The target is the cell division protein FtsK from Bacillaceae, a DNA translocase, and the sequence here may cover just one domain. The binder is a nanobody (VHH). All structures and binding outcomes below are computed predictions, not measurements.

Target sequence: MLSWIELSEKETEKYYEEAKQCVIAMQAASVTMIQRRFRIGYRSAKMIIDRLEKNGVISPYNGKDPRKVLIKE

Starting nanobody: QVQLQESGGGLVQPGGSLRLSCAASGGTSDDYYMSWVRQAPGEGREWVSGISDDGGDTFYADSVKGRFTIARDNVKNTLYLLMDSLKSDDTAVYYCAKLDFDPYQPFRKHWGQGTQVTVSS

Predicted starting complex, target first:
């Protein structure tokens, strides 16, 4: 039985590349969009979003505005 | 084949309002994302707004936030952009875009033909 951390890491590895492609194509990124597209929980979707930010795909979250997508399709 | 047809563009004075429509037909996906993208003369394309398939999530570029509203009618399969407080900087061709997700193929992006919005002082 996986812990929530182990599940989040597995789902991130499984979906990261498709999520990246979707975010670039949509020019939009949110935790909710990732949750719905891949039918995953908040923690997994947040980990994907955090990795996208770390890898320079989306801008840091400023607490108010939607994240900008830094790679054009 | 997905087909997208925009309408509702026109000439308007600064401060005015317009409602753009995008009628969508075709496609097999029940998981998709729709958006508005605009292109001003001599410029690249600028993403404006997007909406999830059920309408639960909406997104706006900073340049239009608070002035534009994206909405959808899934019964009519129609996307809307309500544009208020229009400025000359909003002059552009506005395109409807649809991103279809398919579990067995790469997702596909479809574009309409565009509708002209002109805001003249």
């Amino acid at each position: 039985m996986l812990s929530w951390i182990e599940l989040s890491e597995k789902e991130t590895e499984k979906y990261y590349e498709e999520a990246k492609q979707c975010v670039i194509a949509m020019q939009a990124a949110s935790v909710t969009m990732i949750q719905r597209r891949f039918r995953i929980g908040y923690r997994s979707a947040k980990m994907i979003i955090d990795r996208l930010e770390k890898n320079g795909v989306i801008s840091p979250y400023n607490g108010k505005d939607p994240r900008k997508v830094l790679i054009k399709e | 084949q997905v087909q997208l047809q925009e309408s509702g563009g026109g000439l308007v004075q600064p401060g005015g309002s317009l409602r753009l429509s995008c009628a969508a037909s075709g496609g097999t996906s029940d998981d998709y994302y729709m958006s508005w993208v605009r292109q001003a003369p001599g410029e690249g394309r600028e993403w404006v707004s997007g909406i999830s398939d059920d309408g639960g999530d909406t997104f706006y570029a900073d340049s239009v936030k608070g002035r534009f509203t994206i909405a959808r009618d899934n019964v009519k399969n129609t996307l809307y952009l309500l544009m208020d407080s229009l400025k000359s900087d909003d002059t552009a061709v506005y395109y409807c875009a649809k991103l279809d997700f398919d579990p067995y193929q790469p997702f596909r992006k479809h574009w309409g033909q565009g509708t002209q919005v002109t805001v003249s002082s």

The site on the target combines helical residues (Gln21, Cys22, Ala25, Met26, Met33, Arg36, Arg37) with loop residues (Gln27 to Ser30, Arg39, Pro66, Lys68, Glu73). Numbering is sequential along each chain, with no antibody scheme, and residues belong to the binder unless assigned to the target. Each mutant is made from the parent, the best design so far, and compared with it.

## Mutant 1: Phe101Thr

Consider Phe101Thr, in CDR3. The starting design cannot be placed reliably on the target, so the contacts of Phe101 are unknown. Relative to the parent, predicted affinity is lowered. The mutant has no dependable pose either, leaving no contacts to explain the drop, and the parent stays.

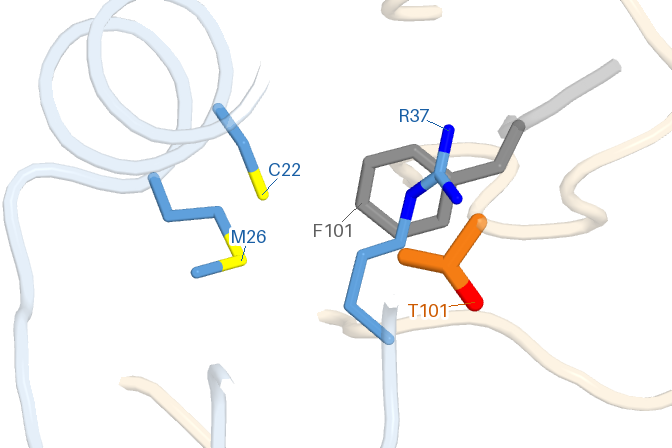
Phe101Thr, with the old side chain in gray, the new one in orange, and target Cys22, Met26 and Arg37 in blue. Dashes in these pictures mark polar contacts in a single prediction; only those that persist from model to model count as bonds in the text.

## Mutant 2: Phe101Leu and Phe107Leu

Two CDR3 phenylalanines, neither with known contacts, become leucines. Predicted affinity is far higher, and this mutant becomes the parent. A defined pose emerges: Leu107 rests against target Gln21 and Cys22, while Leu101 grazes target Cys22, Met26, Met33 and Arg37. Leucine may fit this helical surface more easily than a rigid ring while remaining hydrophobic, though this comparison cannot divide the credit.

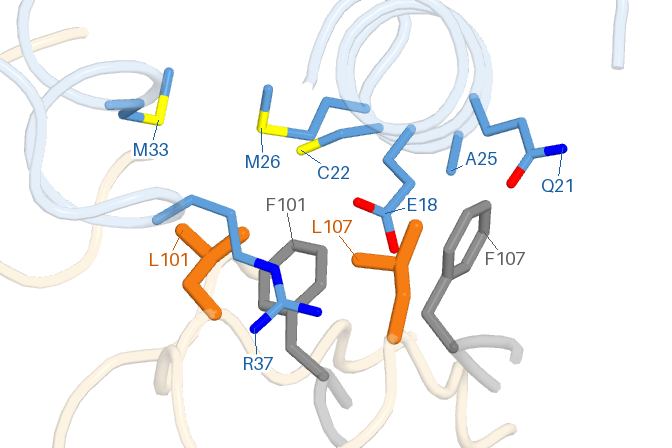
Phe101Leu and Phe107Leu with target Gln21, Cys22, Met26, Met33 and Arg37.

## Mutant 3: Asp53Tyr and Lys109Arg

Asp53 in CDR2 forms a salt bridge with target Arg36. Lys109 in CDR3 forms another with target Glu73 and hydrogen-bonds to the backbone of target Ala25. Against the target, the double mutant is predicted to perform far worse than the parent, and it is dropped. Its placement becomes uncertain. Tyrosine removes a complementary charge, and arginine may not reproduce lysine's geometry, so either could be responsible.

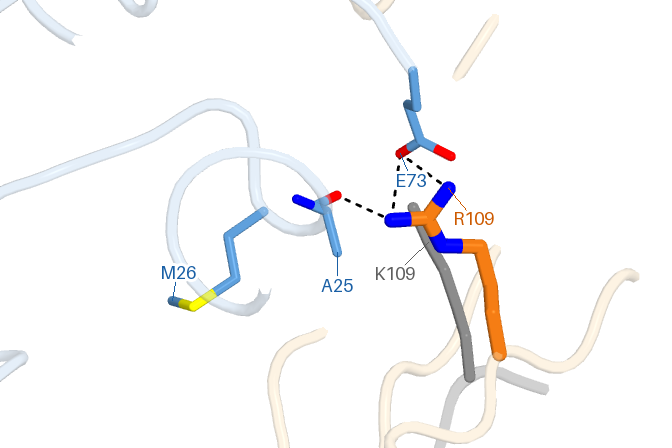
Lys109Arg beside target Ala25, Met26 and Glu73.

## Mutant 4: Leu101Phe

Leu101, in light contact with target Cys22, Met26, Met33 and Arg37, returns to phenylalanine. Following this mutation, the target is expected to be bound far more weakly. The ring lies against target Met26 and Arg37, but Asp102 and Gln105 lose their backbone hydrogen bonds to that arginine, and Tyr104 leaves target Arg39. The extra bulk probably displaces the neighbouring stretch of CDR3. Leu101 matters in its own right and is kept.

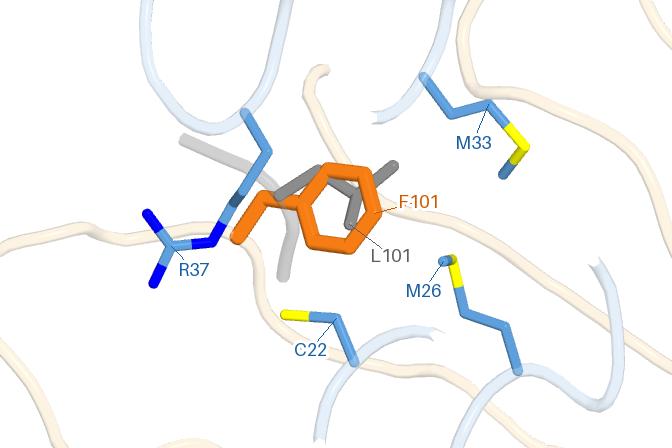
Leu101Phe among target Cys22, Met26, Met33 and Arg37.

## Mutant 5: Asp53Glu and Leu99His

Consider lengthening Asp53, the partner of target Arg36, while putting histidine in place of CDR3 Leu99, which sits on target Ala25 and Met26. Predicted affinity falls sharply, so the parent stands. No reliable pose remains. A polar ring probably suits that nonpolar patch poorly, and glutamate may carry its charge too far out.

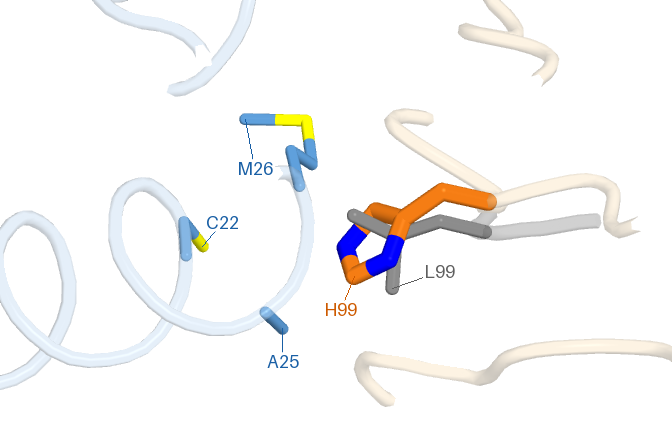
Leu99His near target Cys22, Ala25 and Met26.

## Mutant 6: Asp31Thr

Asp31 in CDR1, which makes a salt bridge with target Arg36, becomes threonine. Computed affinity is far higher than the parent's, and the mutation is carried forward. Thr31 has no stable target contact, but Leu101 gains a backbone hydrogen bond to target Arg37, and Pro103 settles against the same arginine. One reading is that the Asp31 salt bridge holds the binder in a position less suited to CDR3.

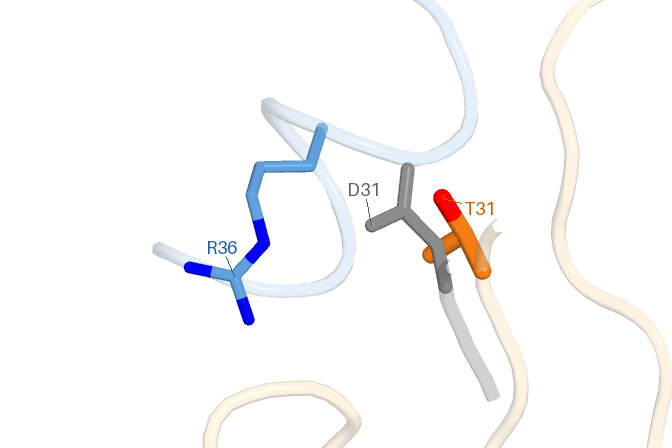
Asp31Thr beside target Arg36.

## Mutant 7: Ser52Arg and Leu107Ile

Ser52 in CDR2 touches target Met33, and Leu107 now lies against target Gln21, Cys22 and Arg37. This mutant is predicted to perform far worse against the target, and neither mutation is kept. It cannot be positioned with confidence. Arginine may be too large for the space serine occupies, and isoleucine, branching nearer the backbone, may fit the helical surface less well.

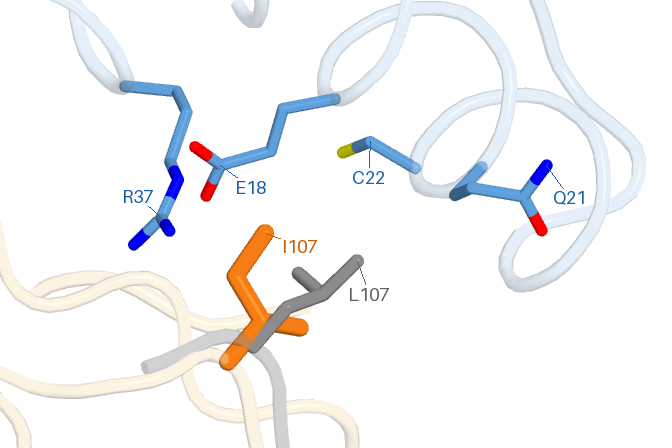
Leu107Ile, laid onto the parent's pose, with target Glu18, Gln21, Cys22 and Arg37.

## Mutant 8: Leu101Gln and Lys109Phe

Leu101 holds target Arg37 through packing and a backbone hydrogen bond, while Lys109 engages target Glu73 and the backbone of target Ala25. After both mutations, binding is expected to be much weaker, and the parent is retained. The pose is again unresolved. Phenylalanine can supply neither the charge nor the side-chain hydrogen bond of lysine, and glutamine makes a hydrophobic position polar; both changes plausibly contribute.

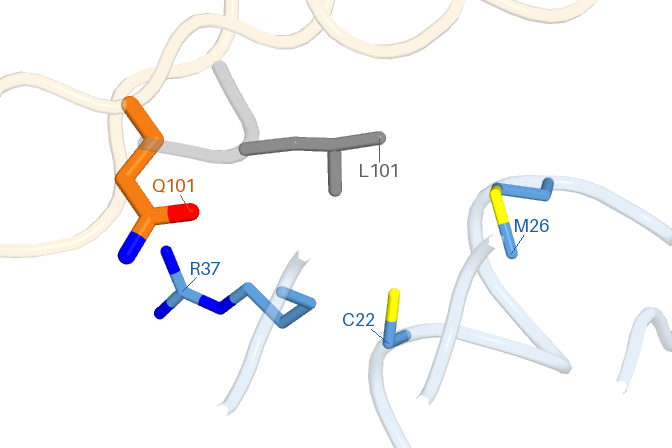
Leu101Gln, superimposed on the parent's pose, with target Cys22, Met26 and Arg37.

## Mutant 9: Gln105Arg and Leu107Phe

Consider two CDR3 mutations, at Gln105, whose backbone bonds to target Arg37, and Leu107, which contacts target Gln21, Cys22 and Arg37. Modelled affinity is lowered, and the pair is set aside. Arg105 keeps the backbone bond, while Phe107 trades target Arg37 for target Ala25. Leu99 loses that alanine, Ser52 loses target Met33, and Leu101 loses its bond to target Arg37. The ring may be crowding Leu99, although its effect is not isolated.

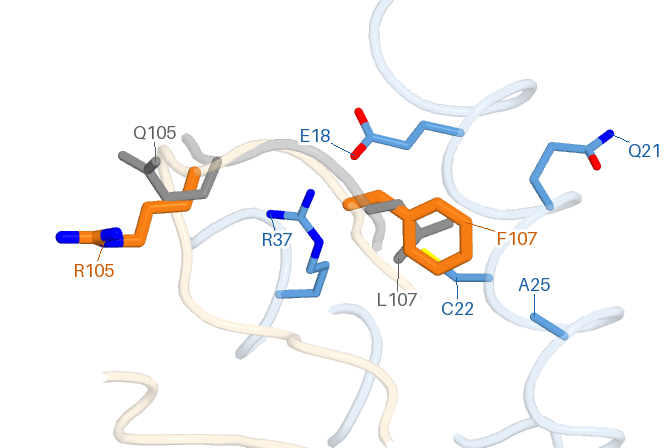
Gln105Arg and Leu107Phe with target Gln21, Cys22, Ala25 and Arg37.

## Mutant 10: Tyr33Phe and Tyr104Gly

Tyr33 in CDR1 lies against target Met26 and Met33 and hydrogen-bonds to the backbone of the former. Tyr104 in CDR3 leans on target Arg39. With both replaced, predicted affinity is higher, making this the new parent. Phe33 covers target Met26 and Ala28, Gly104 makes no lasting contact, and Thr31 now reaches target Arg36. A plain ring may suit the nonpolar patch, or glycine may ease the turn of CDR3; the two cannot be separated here.

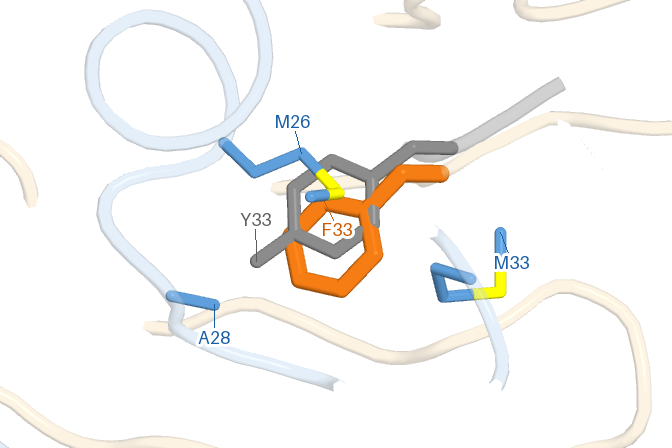
Tyr33Phe with target Met26, Ala28 and Met33.

## Mutant 11: Asp53Tyr and Leu99Val

Asp53 pairs with target Arg36, and Leu99 spans target Ala25 and Met26. In the prediction, the mutant performs far worse than the parent and is discarded. Tyr53 meets target Arg36 without a salt bridge, and the shorter Val99 keeps only target Met26. Tyr32 moves onto target Met26 and Met33, but Thr31 leaves target Arg36, and Leu101 and Asp102 lose their backbone bonds to target Arg37. The lost charge and reach together seem to shift the binder.

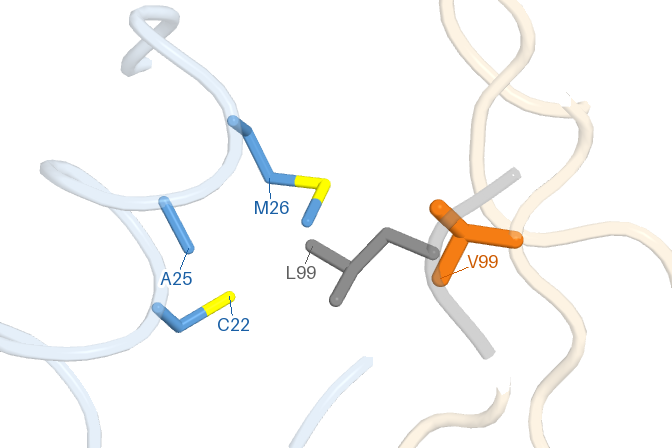
Leu99Val beside target Cys22, Ala25 and Met26.

## Mutant 12: Thr31Asp

Thr31, now resting on target Arg36, returns to aspartate. Following this reversal, the target is expected to be bound less well, so threonine stays. Asp31 restores the salt bridge with target Arg36, yet Leu101 no longer packs against target Arg37. As mutant 6 also suggests, an attractive charge pair here appears to come at the expense of CDR3 contacts.

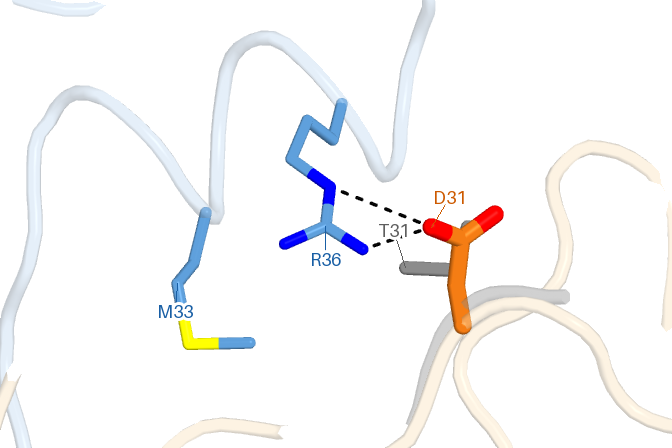
Thr31Asp with target Met33 and Arg36.

## Mutant 13: Tyr32Lys and Leu101Val

Consider mutating CDR1 Tyr32, which only brushes target Met33, along with Leu101, which packs against and bonds to target Arg37. Predicted affinity is greatly lowered, leaving the parent unchanged. Lys32 finds no steady partner, and Val101 merely skims target Cys22, Met26 and Arg37. New contacts form with target Met33 and Arg36, but Thr31, Asp57 and Leu107 lose target Arg36, Ser30 and Gln21, respectively. Valine may be too short, and lysine may be unwelcome near the target's arginines.

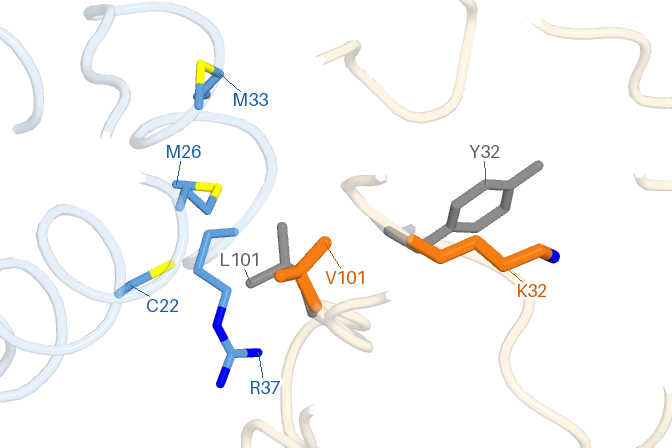
Tyr32Lys and Leu101Val with target Cys22, Met26, Met33 and Arg37.

## Mutant 14: Phe33Tyr and Asp102Pro

Phe33 covers target Met26 and Ala28, and the backbone of CDR3 Asp102 bonds to target Arg37. For this mutant, computed affinity is lower, and the parent holds. Tyr33 adds a hydrogen bond to the backbone of target Met26, and Pro102 preserves the bond to target Arg37. Leu101 gains target Cys22 but loses its own backbone bond, while Leu107 leaves target Gln21 and Cys22. Proline's constraint may reshape CDR3, though the added hydroxyl could share the blame.

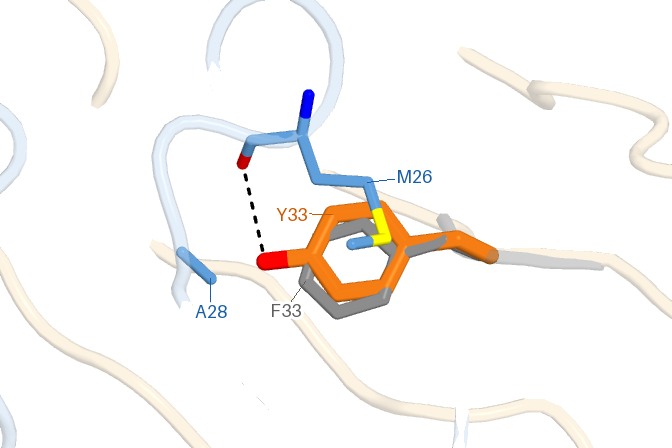
Phe33Tyr beside target Met26 and Ala28.

## Mutant 15: Ser52Tyr and Pro103Tyr

Tyrosines replace Ser52, next to target Met33, and CDR3 Pro103, which lies on target Arg37 and Arg39. Against the target, the mutant is predicted to fare far worse, and it is not kept. Both rings extend the old contacts, Tyr52 to target Met26 and Ser30, and Tyr103 to target Phe38. Thr31 also gains a hydrogen bond to target Arg36. However, Asp57 loses its bond to target Ser30, and Leu99 and Leu101 lose packing with target Met26 and Arg37, respectively. The bulky rings probably displace better-fitting neighbours.

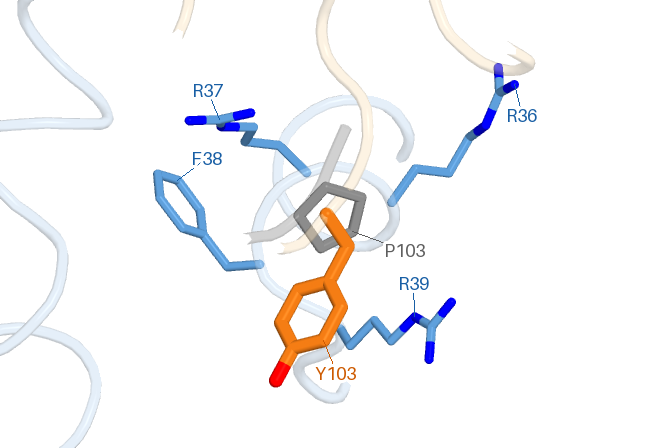
Pro103Tyr with target Arg36, Arg37, Phe38 and Arg39.

## Mutant 16: Phe59Leu and Leu99Phe

Phe59 in CDR2 sits on target Ala28 and Pro66, and Leu99 on target Ala25 and Met26. Once they exchange residue types, far weaker binding is expected, so the parent remains. Each position keeps its partners, but the surroundings change as in mutant 11: Tyr32 moves in, Thr31 leaves target Arg36, and Leu101 and Asp102 lose their bonds to target Arg37. Both mutants alter Leu99, hinting that size at this position affects how CDR3 sits.

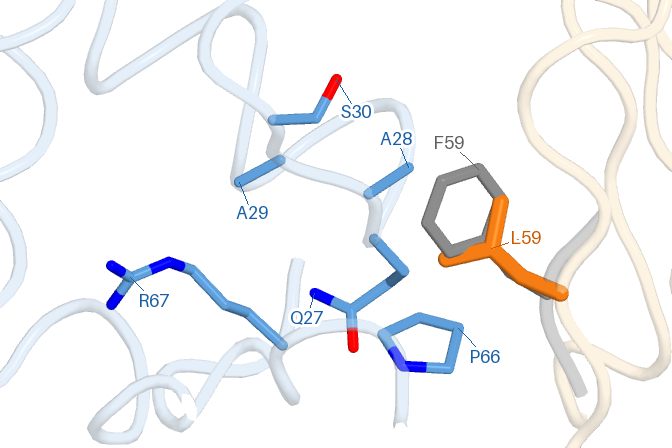
Phe59Leu with target Gln27 to Ser30, Pro66 and Arg67.

## Mutant 17: Phe33Trp and Pro106Tyr

Consider enlarging both Phe33, on target Met26 and Ala28, and CDR3 Pro106, in faint contact with target Arg37. Predicted affinity drops steeply, and neither mutation goes forward. No trustworthy pose is available to show why. Tryptophan may overfill its patch, or the loop may depend on proline for its shape.

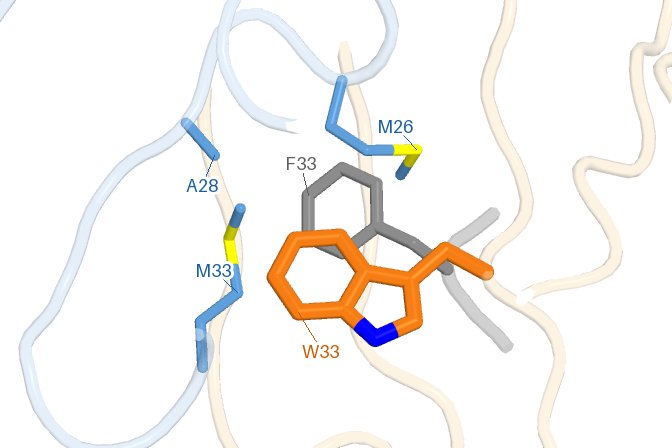
Phe33Trp near target Met26, Ala28 and Met33.

## Mutant 18: Leu99Phe and Asp102Pro

Leu99 contacts target Ala25 and Met26, and Asp102 makes a backbone bond to target Arg37. With both mutated, modelled affinity is lower, and the parent is kept. Phe99 retains both partners, but Pro102 has no stable contact. Leu101 loses its bond to target Arg37, Pro103 leaves that arginine, and Leu107 leaves target Gln21. Phe33 and Phe59 gain target Met33, and Lys65 pairs with target Asp65, apparently too little to offset the loosened CDR3.

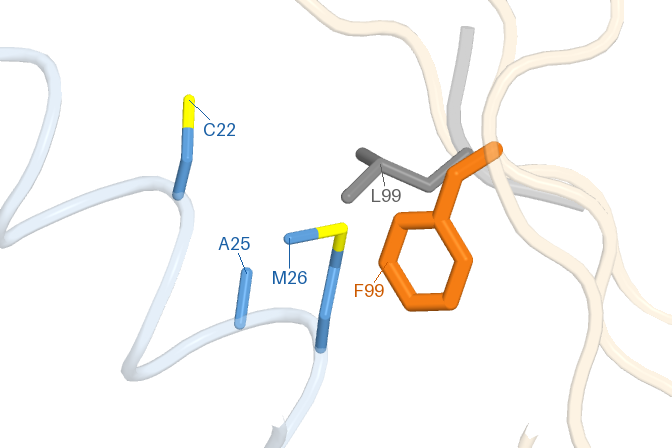
Leu99Phe with target Cys22, Ala25 and Met26.

## The best design

Mutant 10 ranks highest, with predicted binding far better than that of the starting nanobody. It carries Asp31Thr, Tyr33Phe, Phe101Leu, Tyr104Gly and Phe107Leu, and its interface is modelled with confidence.

Final nanobody: QVQLQESGGGLVQPGGSLRLSCAASGGTSDTYFMSWVRQAPGEGREWVSGISDDGGDTFYADSVKGRFTIARDNVKNTLYLLMDSLKSDDTAVYYCAKLDLDPGQPLRKHWGQGTQVTVSS

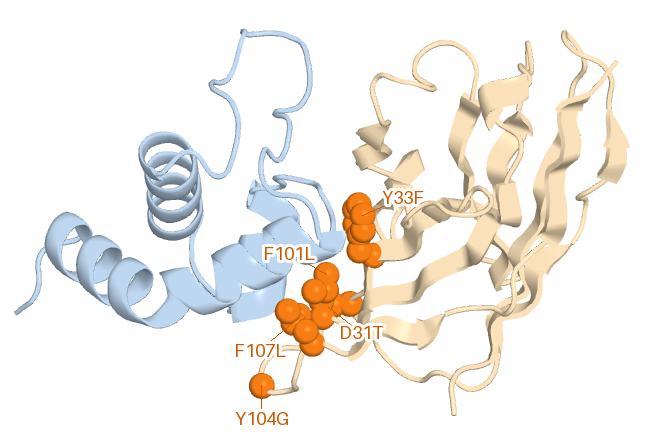
The whole final complex, with the target in pale blue, the binder in pale orange and side chains that differ from the start as orange spheres.

## What this target wants

The predictions favor a CDR3 fitted closely around target Arg37, with backbone hydrogen bonds from positions 101, 102 and 105 and packing from Leu101, Pro103 and Leu107. Medium-sized aliphatic side chains suit this helical surface. Leucine is directly supported over phenylalanine at 101, while the case for Leu99, on target Ala25 and Met26, and Leu107, on target Gln21 and Cys22, rests on paired mutations.

Nearby, the favored design places Phe33 on target Met26 and Ala28, Phe59 on target Ala28 and Pro66, and a small Ser52 beside target Met33. Its polar anchors include Asp53 with target Arg36 and Lys109 with target Glu73 and Ala25. Asp57 and the framework residues Trp47 and Asp62 also make contacts, but their importance is untested. At 31, neutral threonine is preferred to aspartate.

The predictions argue against added bulk at 52, 99, 101 and 107, against polar or beta-branched replacements for the leucines, and against proline at 102, although most of these appear only in double mutants. An extra salt bridge or a broader aromatic contact is not favored when it comes with a looser hold on target Arg37.